Student: What does the starting design look like, and how does it sit on its target, a DUF4426 domain-containing protein from a Xanthomonadaceae bacterium?

Target sequence: MKTPALLLLVLLTACSGAEPPRAAVLSQPVDSQADFGDLRVHYNALPTLSLSEAVARQYGVDRDAGSAMLVVAVRRVAGGDELAAQAEVSAKVQDLQGAVQRVDFATVKTGDYSDHIGAFDISPRDTYRFEITVKSAGRTEVVKFQRDF

Starting binder: GKRSELLEFLYNALKKKGGFALFLIFLLFADVKDPKELEAEYNEIKSLFKKLGKDKDLSPKRRKHYEAQFKKFEKVYEEQMKEAEKAAAANQ

Structure prediction before any mutation:
Amino acid sequence: MKTPALLLLVLLTACSGAEPPRAAVLSQPVDSQADFGDLRVHYNALPTLSLSEAVARQYGVDRDAGSAMLVVAVRRVAGGDELAAQAEVSAKVQDLQGAVQRVDFATVKTGDYSDHIGAFDISPRDTYRFEITVKSAGRTEVVKFQRDF
Amino acid sequence: GKRSELLEFLYNALKKKGGFALFLIFLLFADVKDPKELEAEYNEIKSLFKKLGKDKDLSPKRRKHYEAQFKKFEKVYEEQMKEAEKAAAANQ
């Protein structure tokens, strides 16, 4: 019996061992949100083999054991709502040996909203440090995070 | 039970996180290979987007955005369904 895809998300929350607020739990490891005043940046990185072929095609990435996808979504927060924001996004990805990659982002539009998606090389069981630079409305903000693959 | 709690959580995340919540839905489809299960999941998510399109707490711009997101989701579903049906036929 296969676990439905929706149950995978709930299982991640159940493994936390505590009963935190549900919104905060779904942001784990998905504490993948950074706020800079009214600018909100959502981000995540995942192996391309985690995507179905249809999803990989939709995002213009090749499924490969040696690659991961970085997703960045920039929003403007107004009145408790997340609205579209225009942004230029760039990123550097560095392994623990100091090797650096730049991520070439493509913009994927859905209505007025844009997501920024790009691939980079990974090795299994390695750690990567990310520096995402977001330029929007005359401001420049930097998000830093780390991910193991 | 747990499934209705998950659907309520997903609805609230979609309301709050804009297009990023749709990314999480795409991940949920990644391992579904059974055509009947895939169709059931699609119908549940379609129902969520229909509710979002009528939610008075959302601005008209946000409701229009979810209509566009649903159209992208529908294209992914159609491709995954074709792949799932092809795999099922090959195993018969």
């Amino acid at each position: 019996m296969k676990t439905p895809a929706l149950l995978l998300l709930v299982l991640l929350t159940a493994c936390s061992g505590a009963e935190p607020p549900r919104a905060a739990v779904l942001s784990q490891p998905v504490d993948s949100q950074a706020d800079f005043g009214d600018l909100r940046v959502h981000y995540n990185a995942l192996p391309t083999l985690s995507l179905s072929e249809a999803v990989a095609r939709q995002y213009g990435v090749d499924r490969d054991a040696g690659s991961a996808m970085l997703v960045v979504a920039v929003r403007r927060v107004a009145g408790g709502d997340e609205l579209a924001a225009q942004a230029e996004v760039s990123a550097k990805v560095q392994d623990l040996q100091g090797a650096v990659q730049r991520v070439d982002f493509a913009t994927v539009k859905t209505g007025d909203y844009s997501d920024h998606i790009g691939a980079f090389d990974i090795s299994p069981r390695d750690t990567y440090r990310f520096e995402i630079t977001v330029k929007s409305a005359g401001r420049t903000e930097v998000v830093k995070f780390q991910r193991d693959f | 039970g747990k499934r209705s709690e998950l659907l309520e959580f997903l609805y609230n995340a979609l309301k709050k996180k804009g297009g990023f919540a749709l990314f999480l839905i795409f991940l949920l489809f990644a391992d579904v290979k059974d055509p009947k299960e895939l169709e059931a999941e699609y119908n549940e998510i379609k129902s969520l987007f229909k509710k979002l399109g009528k939610d008075k707490d959302l601005s008209p711009k946000r409701r229009k955005h979810y209509e566009a997101q649903f159209k992208k989701f529908e294209k992914v579903y159609e491709e995954q369904m074709k792949e799932a049906e092809k795999a099922a036929a090959a195993n018969q």

Tutor: It is a helical minibinder of 92 residues. Its second helix lays Phe20, Phe23 and Phe26 across the target's strands and a neighbouring helix. Its fourth runs past target Thr110 and Arg57, while its first touches the target's N-terminal stretch. Every structure and outcome here is computed, and none comes from a binding measurement.

Student: What happens with the binder mutation Leu28Val?

Tutor: Leu28, in helix 2, rests against target Ala5 and Leu6. The predicted effect is neutral, so the baseline stands. Valine only grazes target Arg22 and Val25, and binder Leu27 loses target Leu46, suggesting these contacts matter little in this pose.

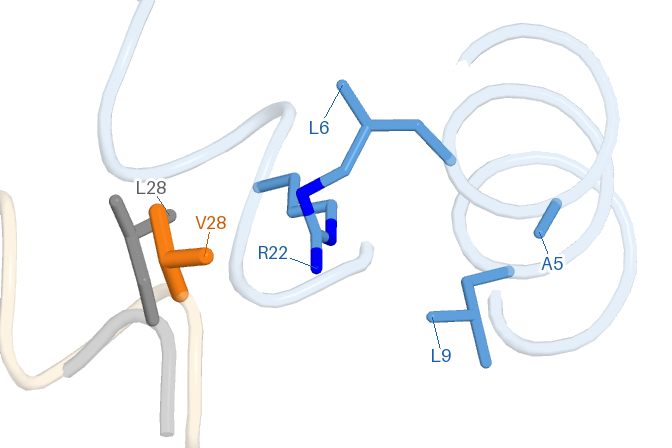
Leu28Val near target Ala5, Leu6, Leu9 and Arg22, with the old side chain gray, the new one orange and target residues blue. Only one of the repeated predictions is pictured each time, with dashes for its possible hydrogen bonds; the text goes by what most predictions agree on, which may be fewer bonds.

Student: How about Phe9Tyr, Leu24Gln and His65Asn together?

Tutor: Phe9 touches target Leu26, and Leu24 has no stable partner. His65, in helix 4, lies against target Thr110 and Tyr113 and hydrogen-bonds to the Thr110 backbone. The predicted effect is strongly positive, making this variant the baseline. The pose shifts, and Asn65 meets target Asp112 and Tyr113, hydrogen-bonding to the Asp112 backbone. Its small amide may suit that loop, but although Tyr9 and Gln24 make no lasting contact, the credit stays shared.

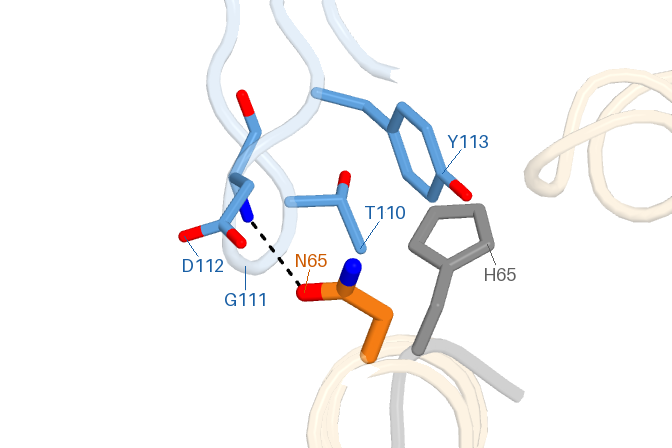
His65Asn beside target Thr110, Gly111, Asp112 and Tyr113.

Student: And Glu5Met, Glu41Asp and Asn65Arg?

Tutor: Neither glutamate now holds the target, while Asn65 has its bond to target Asp112. Here the predicted effect is strongly negative. Met5 and Asp41 find no partner, and Arg65 hydrogen-bonds to target Tyr113 and the Glu82 backbone instead. The binder moves, and its Lys61 loses a salt bridge to Asp112. Losing hold of that loop may outweigh the new bonds.

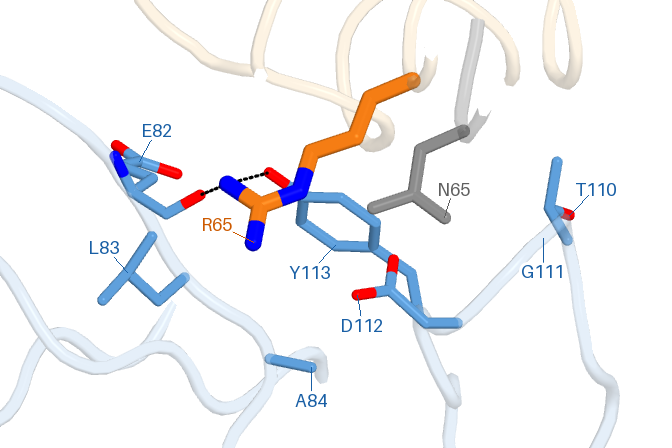
Asn65Arg with target Glu82, Thr110, Asp112 and Tyr113.

Student: What do Leu6Met, Phe20Val and Glu41Gln do?

Tutor: Of these, only Phe20 is engaged, covering target His42, Tyr43, Val71 and Ala73. The variant has a large negative predicted effect. Val20 merely brushes target Glu82 in an altered pose, and the other new residues make no steady contact. Valine is probably too small to cover the strands, though it isn't tested alone.

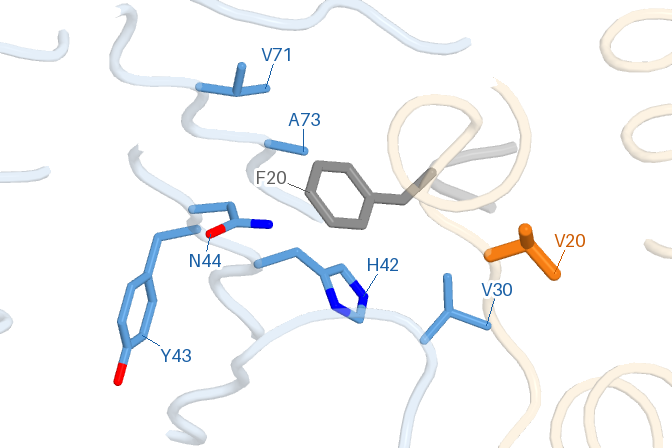
Phe20Val over target His42, Tyr43, Val71 and Ala73.

Student: What does Leu28Val do on the current baseline?

Tutor: Leu28 now sits against target Leu6 and Leu9. This time the predicted effect is negative. Valine scarcely reaches target Arg22 and Leu26, and binder Lys17 loses target Glu82. The same shortening was neutral before, so its cost seems to depend on the surrounding pose.

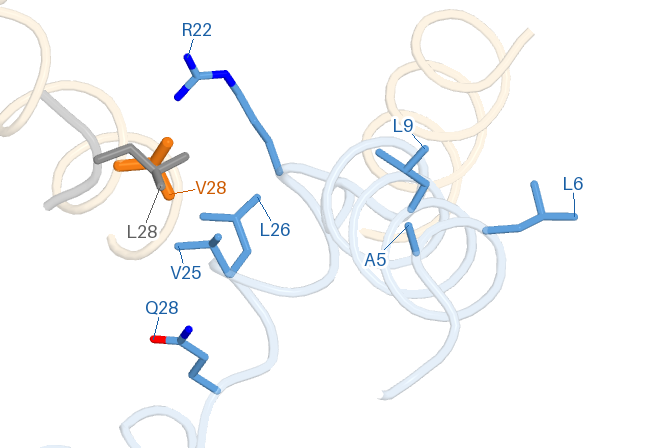
Leu28Val among target Leu6, Leu9, Arg22 and Leu26.

Student: What about Lys2Leu, Leu27Phe and Glu44Arg?

Tutor: Lys2 and Glu44 lack stable partners, and Leu27 lightly touches target Leu9, Leu46 and Leu51. The predicted effect is negative, and by a wide margin. The pose changes and Phe27 settles against Leu46 and Leu51, while Leu2 and Arg44 stay unengaged. That added hydrophobic contact looks favorable, so the contacts don't explain the result.

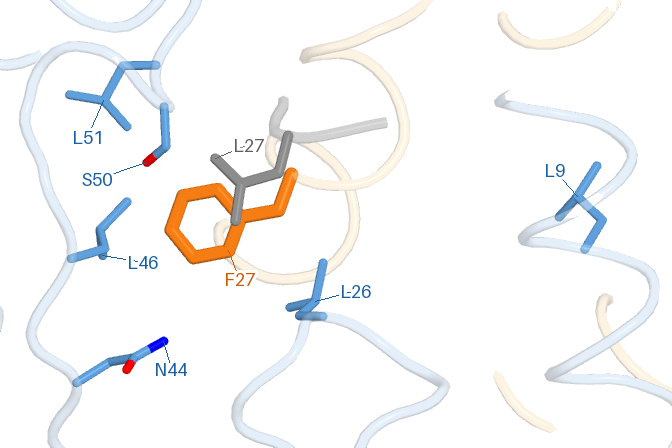
Leu27Phe near target Leu9, Leu46 and Leu51.

Student: How do Lys17Val, Glu37Tyr and Glu83Ser fare?

Tutor: Lys17, in helix 1, lies against target His42 and Glu82. Glu37 grazes target Lys2, and Glu83 sits near the like-charged target Glu53. Together they have a negative predicted effect. In the shifted pose Val17 keeps only His42, and Tyr37 and Ser83 have no firm contact. Any relief from repulsion may be outweighed by losing lysine's reach toward Glu82.

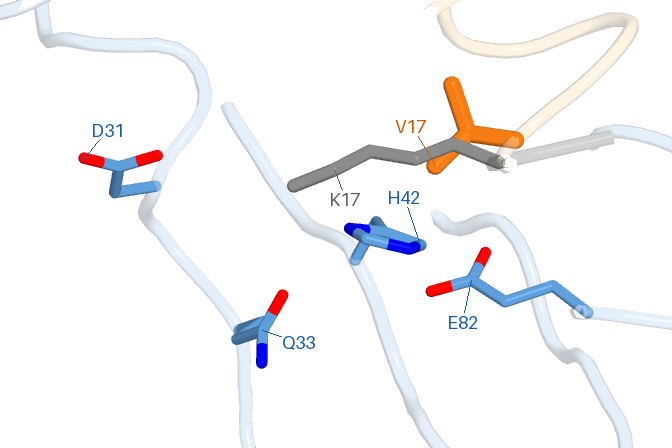
Lys17Val with target Asp31, Gln33, His42 and Glu82.

Student: And Glu5Leu, Tyr9Arg and Phe26Ile?

Tutor: Glu5 and Tyr9 have no lasting partners, whereas Phe26 leans on target Val55 and Tyr59. The predicted effect comes out strongly negative. The binder repositions, Leu5 and Arg9 remain unengaged, and Ile26 keeps only Val55. Lost aromatic contact with Tyr59 is a plausible cause, though the helix 1 mutations could contribute.

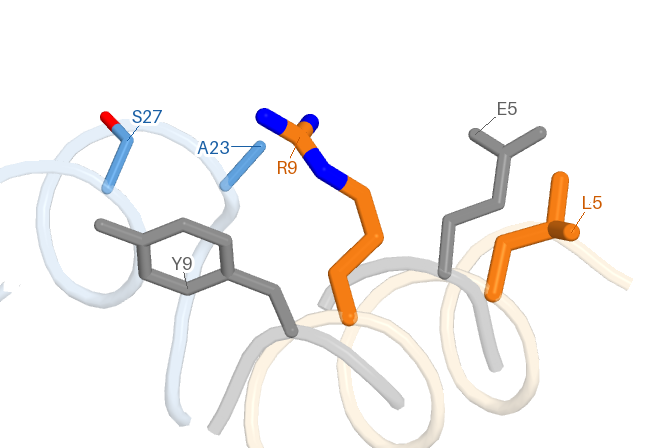
Tyr9Arg and Glu5Leu near target Ala23 and Ser27, with the old binder laid onto the new pose.

Student: What comes of Leu6Tyr, Phe23Val and Glu37Ile?

Tutor: Binder Leu6 has no steady contact and Glu37 only skims target Lys2, but Phe23 nestles among target Asn44, Leu46, Tyr59, Met69 and Val71. This variant's predicted effect is strongly negative. The pose moves, Tyr6 picks up target Leu26, Ile37 finds no partner, and Val23 retains only Val71. Removing the ring probably leaves a largely hydrophobic patch underfilled.

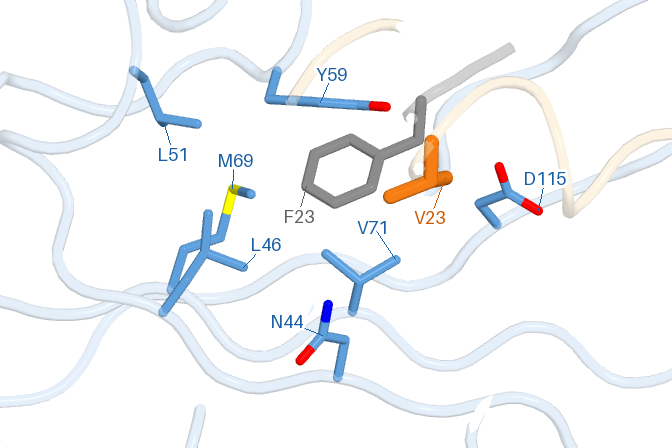
Phe23Val among target Asn44, Leu46, Tyr59, Met69 and Val71.

Student: What about Phe20Trp alone?

Tutor: Phe20 spans target His42, Tyr43, Val71 and Ala73. The predicted effect is positive, and Trp20 enters the baseline. It keeps all but Tyr43 as the pose adjusts. Binder Phe26 gains target Gln58 and the Gly19 backbone bonds to target Arg75, although Lys17 and Phe23 lose target Glu82 and Met69, respectively. The broader ring likely covers the strands better, which fits the result with valine.

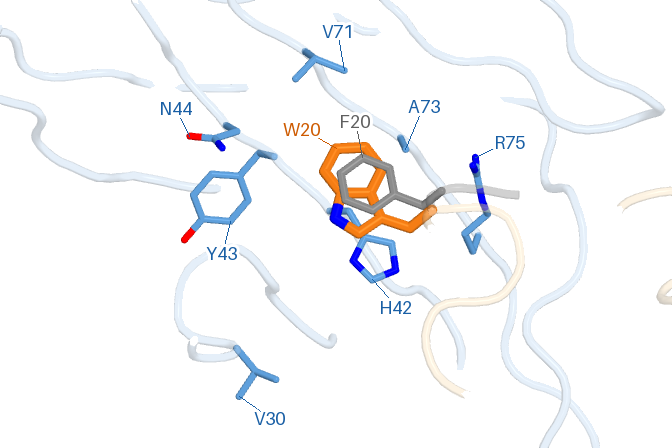
Phe20Trp over target His42, Tyr43, Val71, Ala73 and Arg75.

Student: And Leu28Phe?

Tutor: Leu28 now contacts target Val25. The predicted effect is essentially nil, so leucine stays. Phe28 hardly touches target Gln28, and the shifted binder gains contact with target Glu82 and Tyr43 while losing some with Arg75, Asn44 and Gln58. These exchanges may cancel.

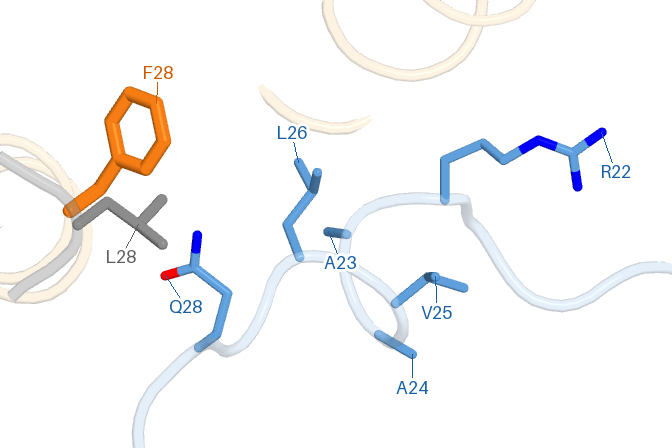
Leu28Phe beside target Arg22, Val25, Leu26 and Gln28.

Student: What happens with Leu22Met, Leu28Ala and Gln69Arg?

Tutor: Leu22 brushes target Thr110, Leu28 meets target Val25, and Gln69 rests on Thr110. A strongly negative effect is predicted. In the new pose Met22 is unengaged and Ala28 touches target Ala5. Arg69 lies on target Thr110 and Tyr113 but approaches the positive Arg75, whose bond to binder Gly19 disappears. Repulsion could contribute, as could the smaller side chain at 28.

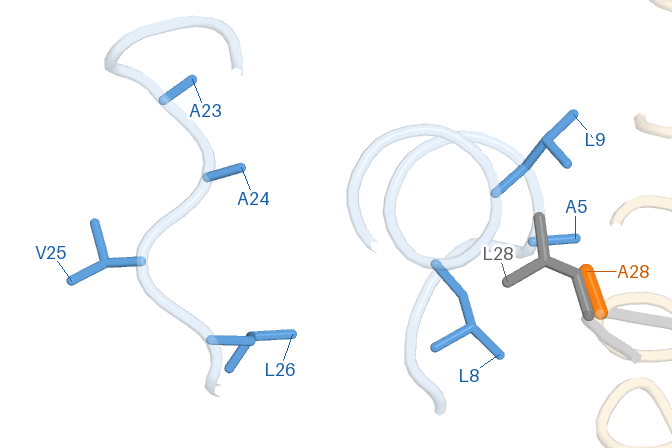
Leu28Ala near target Ala5, Leu9, Val25 and Leu26.

Student: How does Ala30Ser do?

Tutor: Ala30, in helix 2, touches Leu51 in a target loop. The mutation has a positive predicted effect and is carried forward. Serine keeps Leu51, adds target Ser52 and hydrogen-bonds to its backbone. The pose shifts too, bringing binder Lys16 and Lys17 to target Glu82 and Trp20 to target Tyr43. The hydroxyl probably helps by satisfying an exposed backbone group with little added bulk.

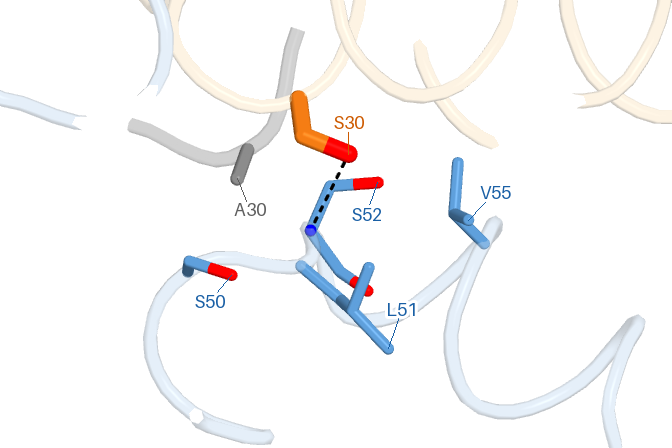
Ala30Ser beside target Ser50, Leu51, Ser52 and Val55.

Student: What about Leu22Glu, Lys61Arg and Asn65Phe?

Tutor: Leu22 skims target Thr110, Lys61 forms a salt bridge with target Asp112, and Asn65 bonds to the Asp112 backbone. For this set the predicted effect is strongly negative. Arg61 moves to target Leu83, and Phe65 lies on target Thr110 and Tyr113, unable to make asparagine's bond. Glu22 hydrogen-bonds to target Tyr59 but nears the like-charged Asp115. Releasing Asp112 again looks costly, though repulsion may share the blame.

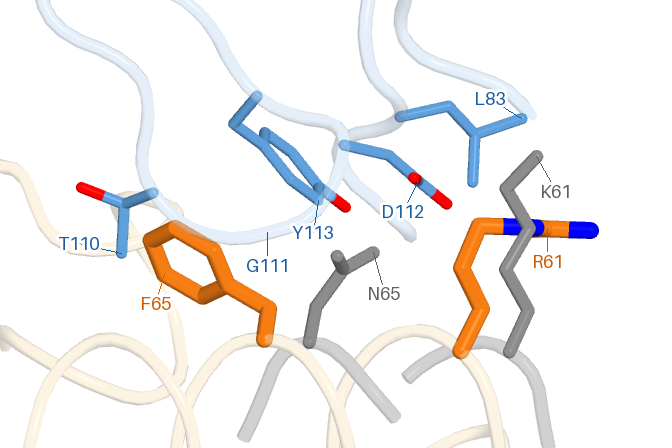
Asn65Phe and Lys61Arg with target Leu83, Thr110, Asp112 and Tyr113.

Student: And Asp31Gln, Arg62Lys and Gln69Ile?

Tutor: Binder Asp31 and Arg62 have no stable contacts in this baseline, and Gln69 sits on target Thr110. The predicted effect is positive, so all three join the baseline. Gln31 reaches target Val25, Lys62 forms a salt bridge with target Asp81, and Ile69 stays on Thr110, perhaps suiting its methyl group. Any of these could be responsible.

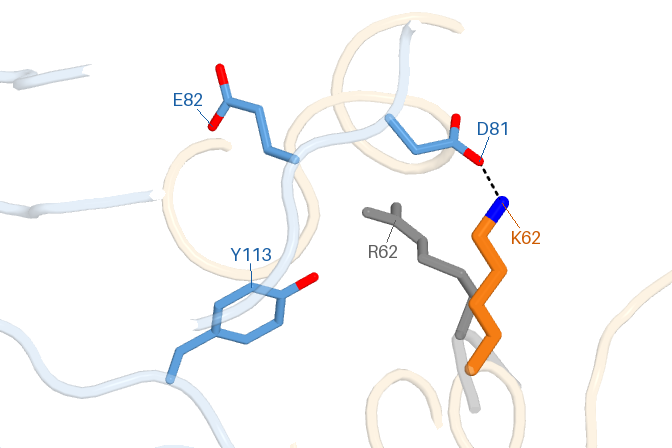
Arg62Lys near target Asp81, Glu82 and Tyr113.

Student: What does Leu27Gln do?

Tutor: Leu27 only grazes target Asn44, Leu46 and Leu51. The predicted effect is neutral, and the baseline is unchanged. Glutamine likewise skims Asn44 and Leu46. Binder Phe23 gains Leu46, while Phe26 and Gln31 lose target Gln58 and Val25, respectively. Position 27 seems peripheral enough to accept a polar side chain.

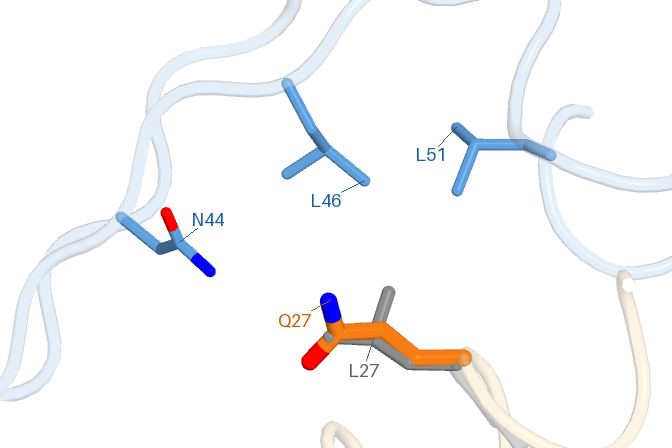
Leu27Gln beside target Asn44, Leu46 and Leu51.

Student: Which design is best overall?

Tutor: The one carrying Phe9Tyr, Phe20Trp, Leu24Gln, Ala30Ser, Asp31Gln, Arg62Lys, His65Asn and Gln69Ile. Its predicted effect relative to the start is strongly positive, and its interface is modelled with confidence.

Final binder: GKRSELLEYLYNALKKKGGWALFQIFLLFSQVKDPKELEAEYNEIKSLFKKLGKDKDLSPKKRKNYEAIFKKFEKVYEEQMKEAEKAAAANQ

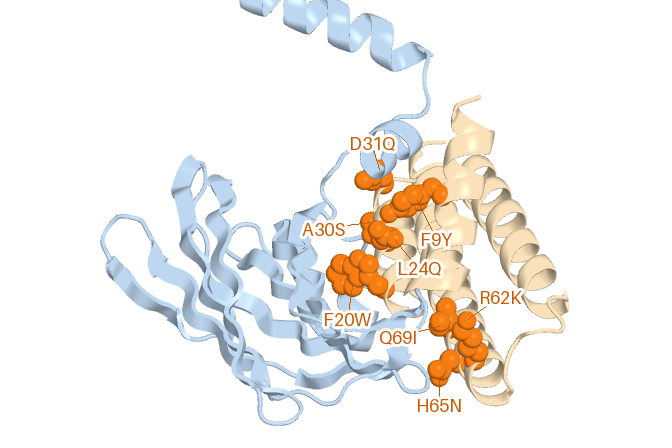
The whole final complex, target pale blue and binder pale orange, with side chains that differ from the start as orange spheres.

Student: So what does this target want from a binder?

Tutor: The predictions favor an aromatic core on helix 2: tryptophan at 20 over target His42, Val71 and Ala73, phenylalanine at 23 against target Asn44, Tyr59 and Val71, and phenylalanine at 26 against target Val55 and Tyr59.

Around it, they favor small polar side chains that bond to loop backbones: binder Ser30 to target Ser52, and binder Asn65 to target Asp112. The best design also sets its Lys17, Lys61 and Lys62 by target Glu82, Asp112 and Asp81, its Ile69 and Lys72 on target Thr110, and its Glu79 and Glu83 against target Arg57. Only Trp20 and Ser30 show their benefit in isolation.

The predictions argue against shrinking the aromatics, putting bulky residues at 65, or bringing like charges near target Arg75 or Asp115, though that evidence comes from combined mutations. Binder positions 27 and 28 tolerate some substitutions, but none tried improves on leucine, and shortening 28 can cost.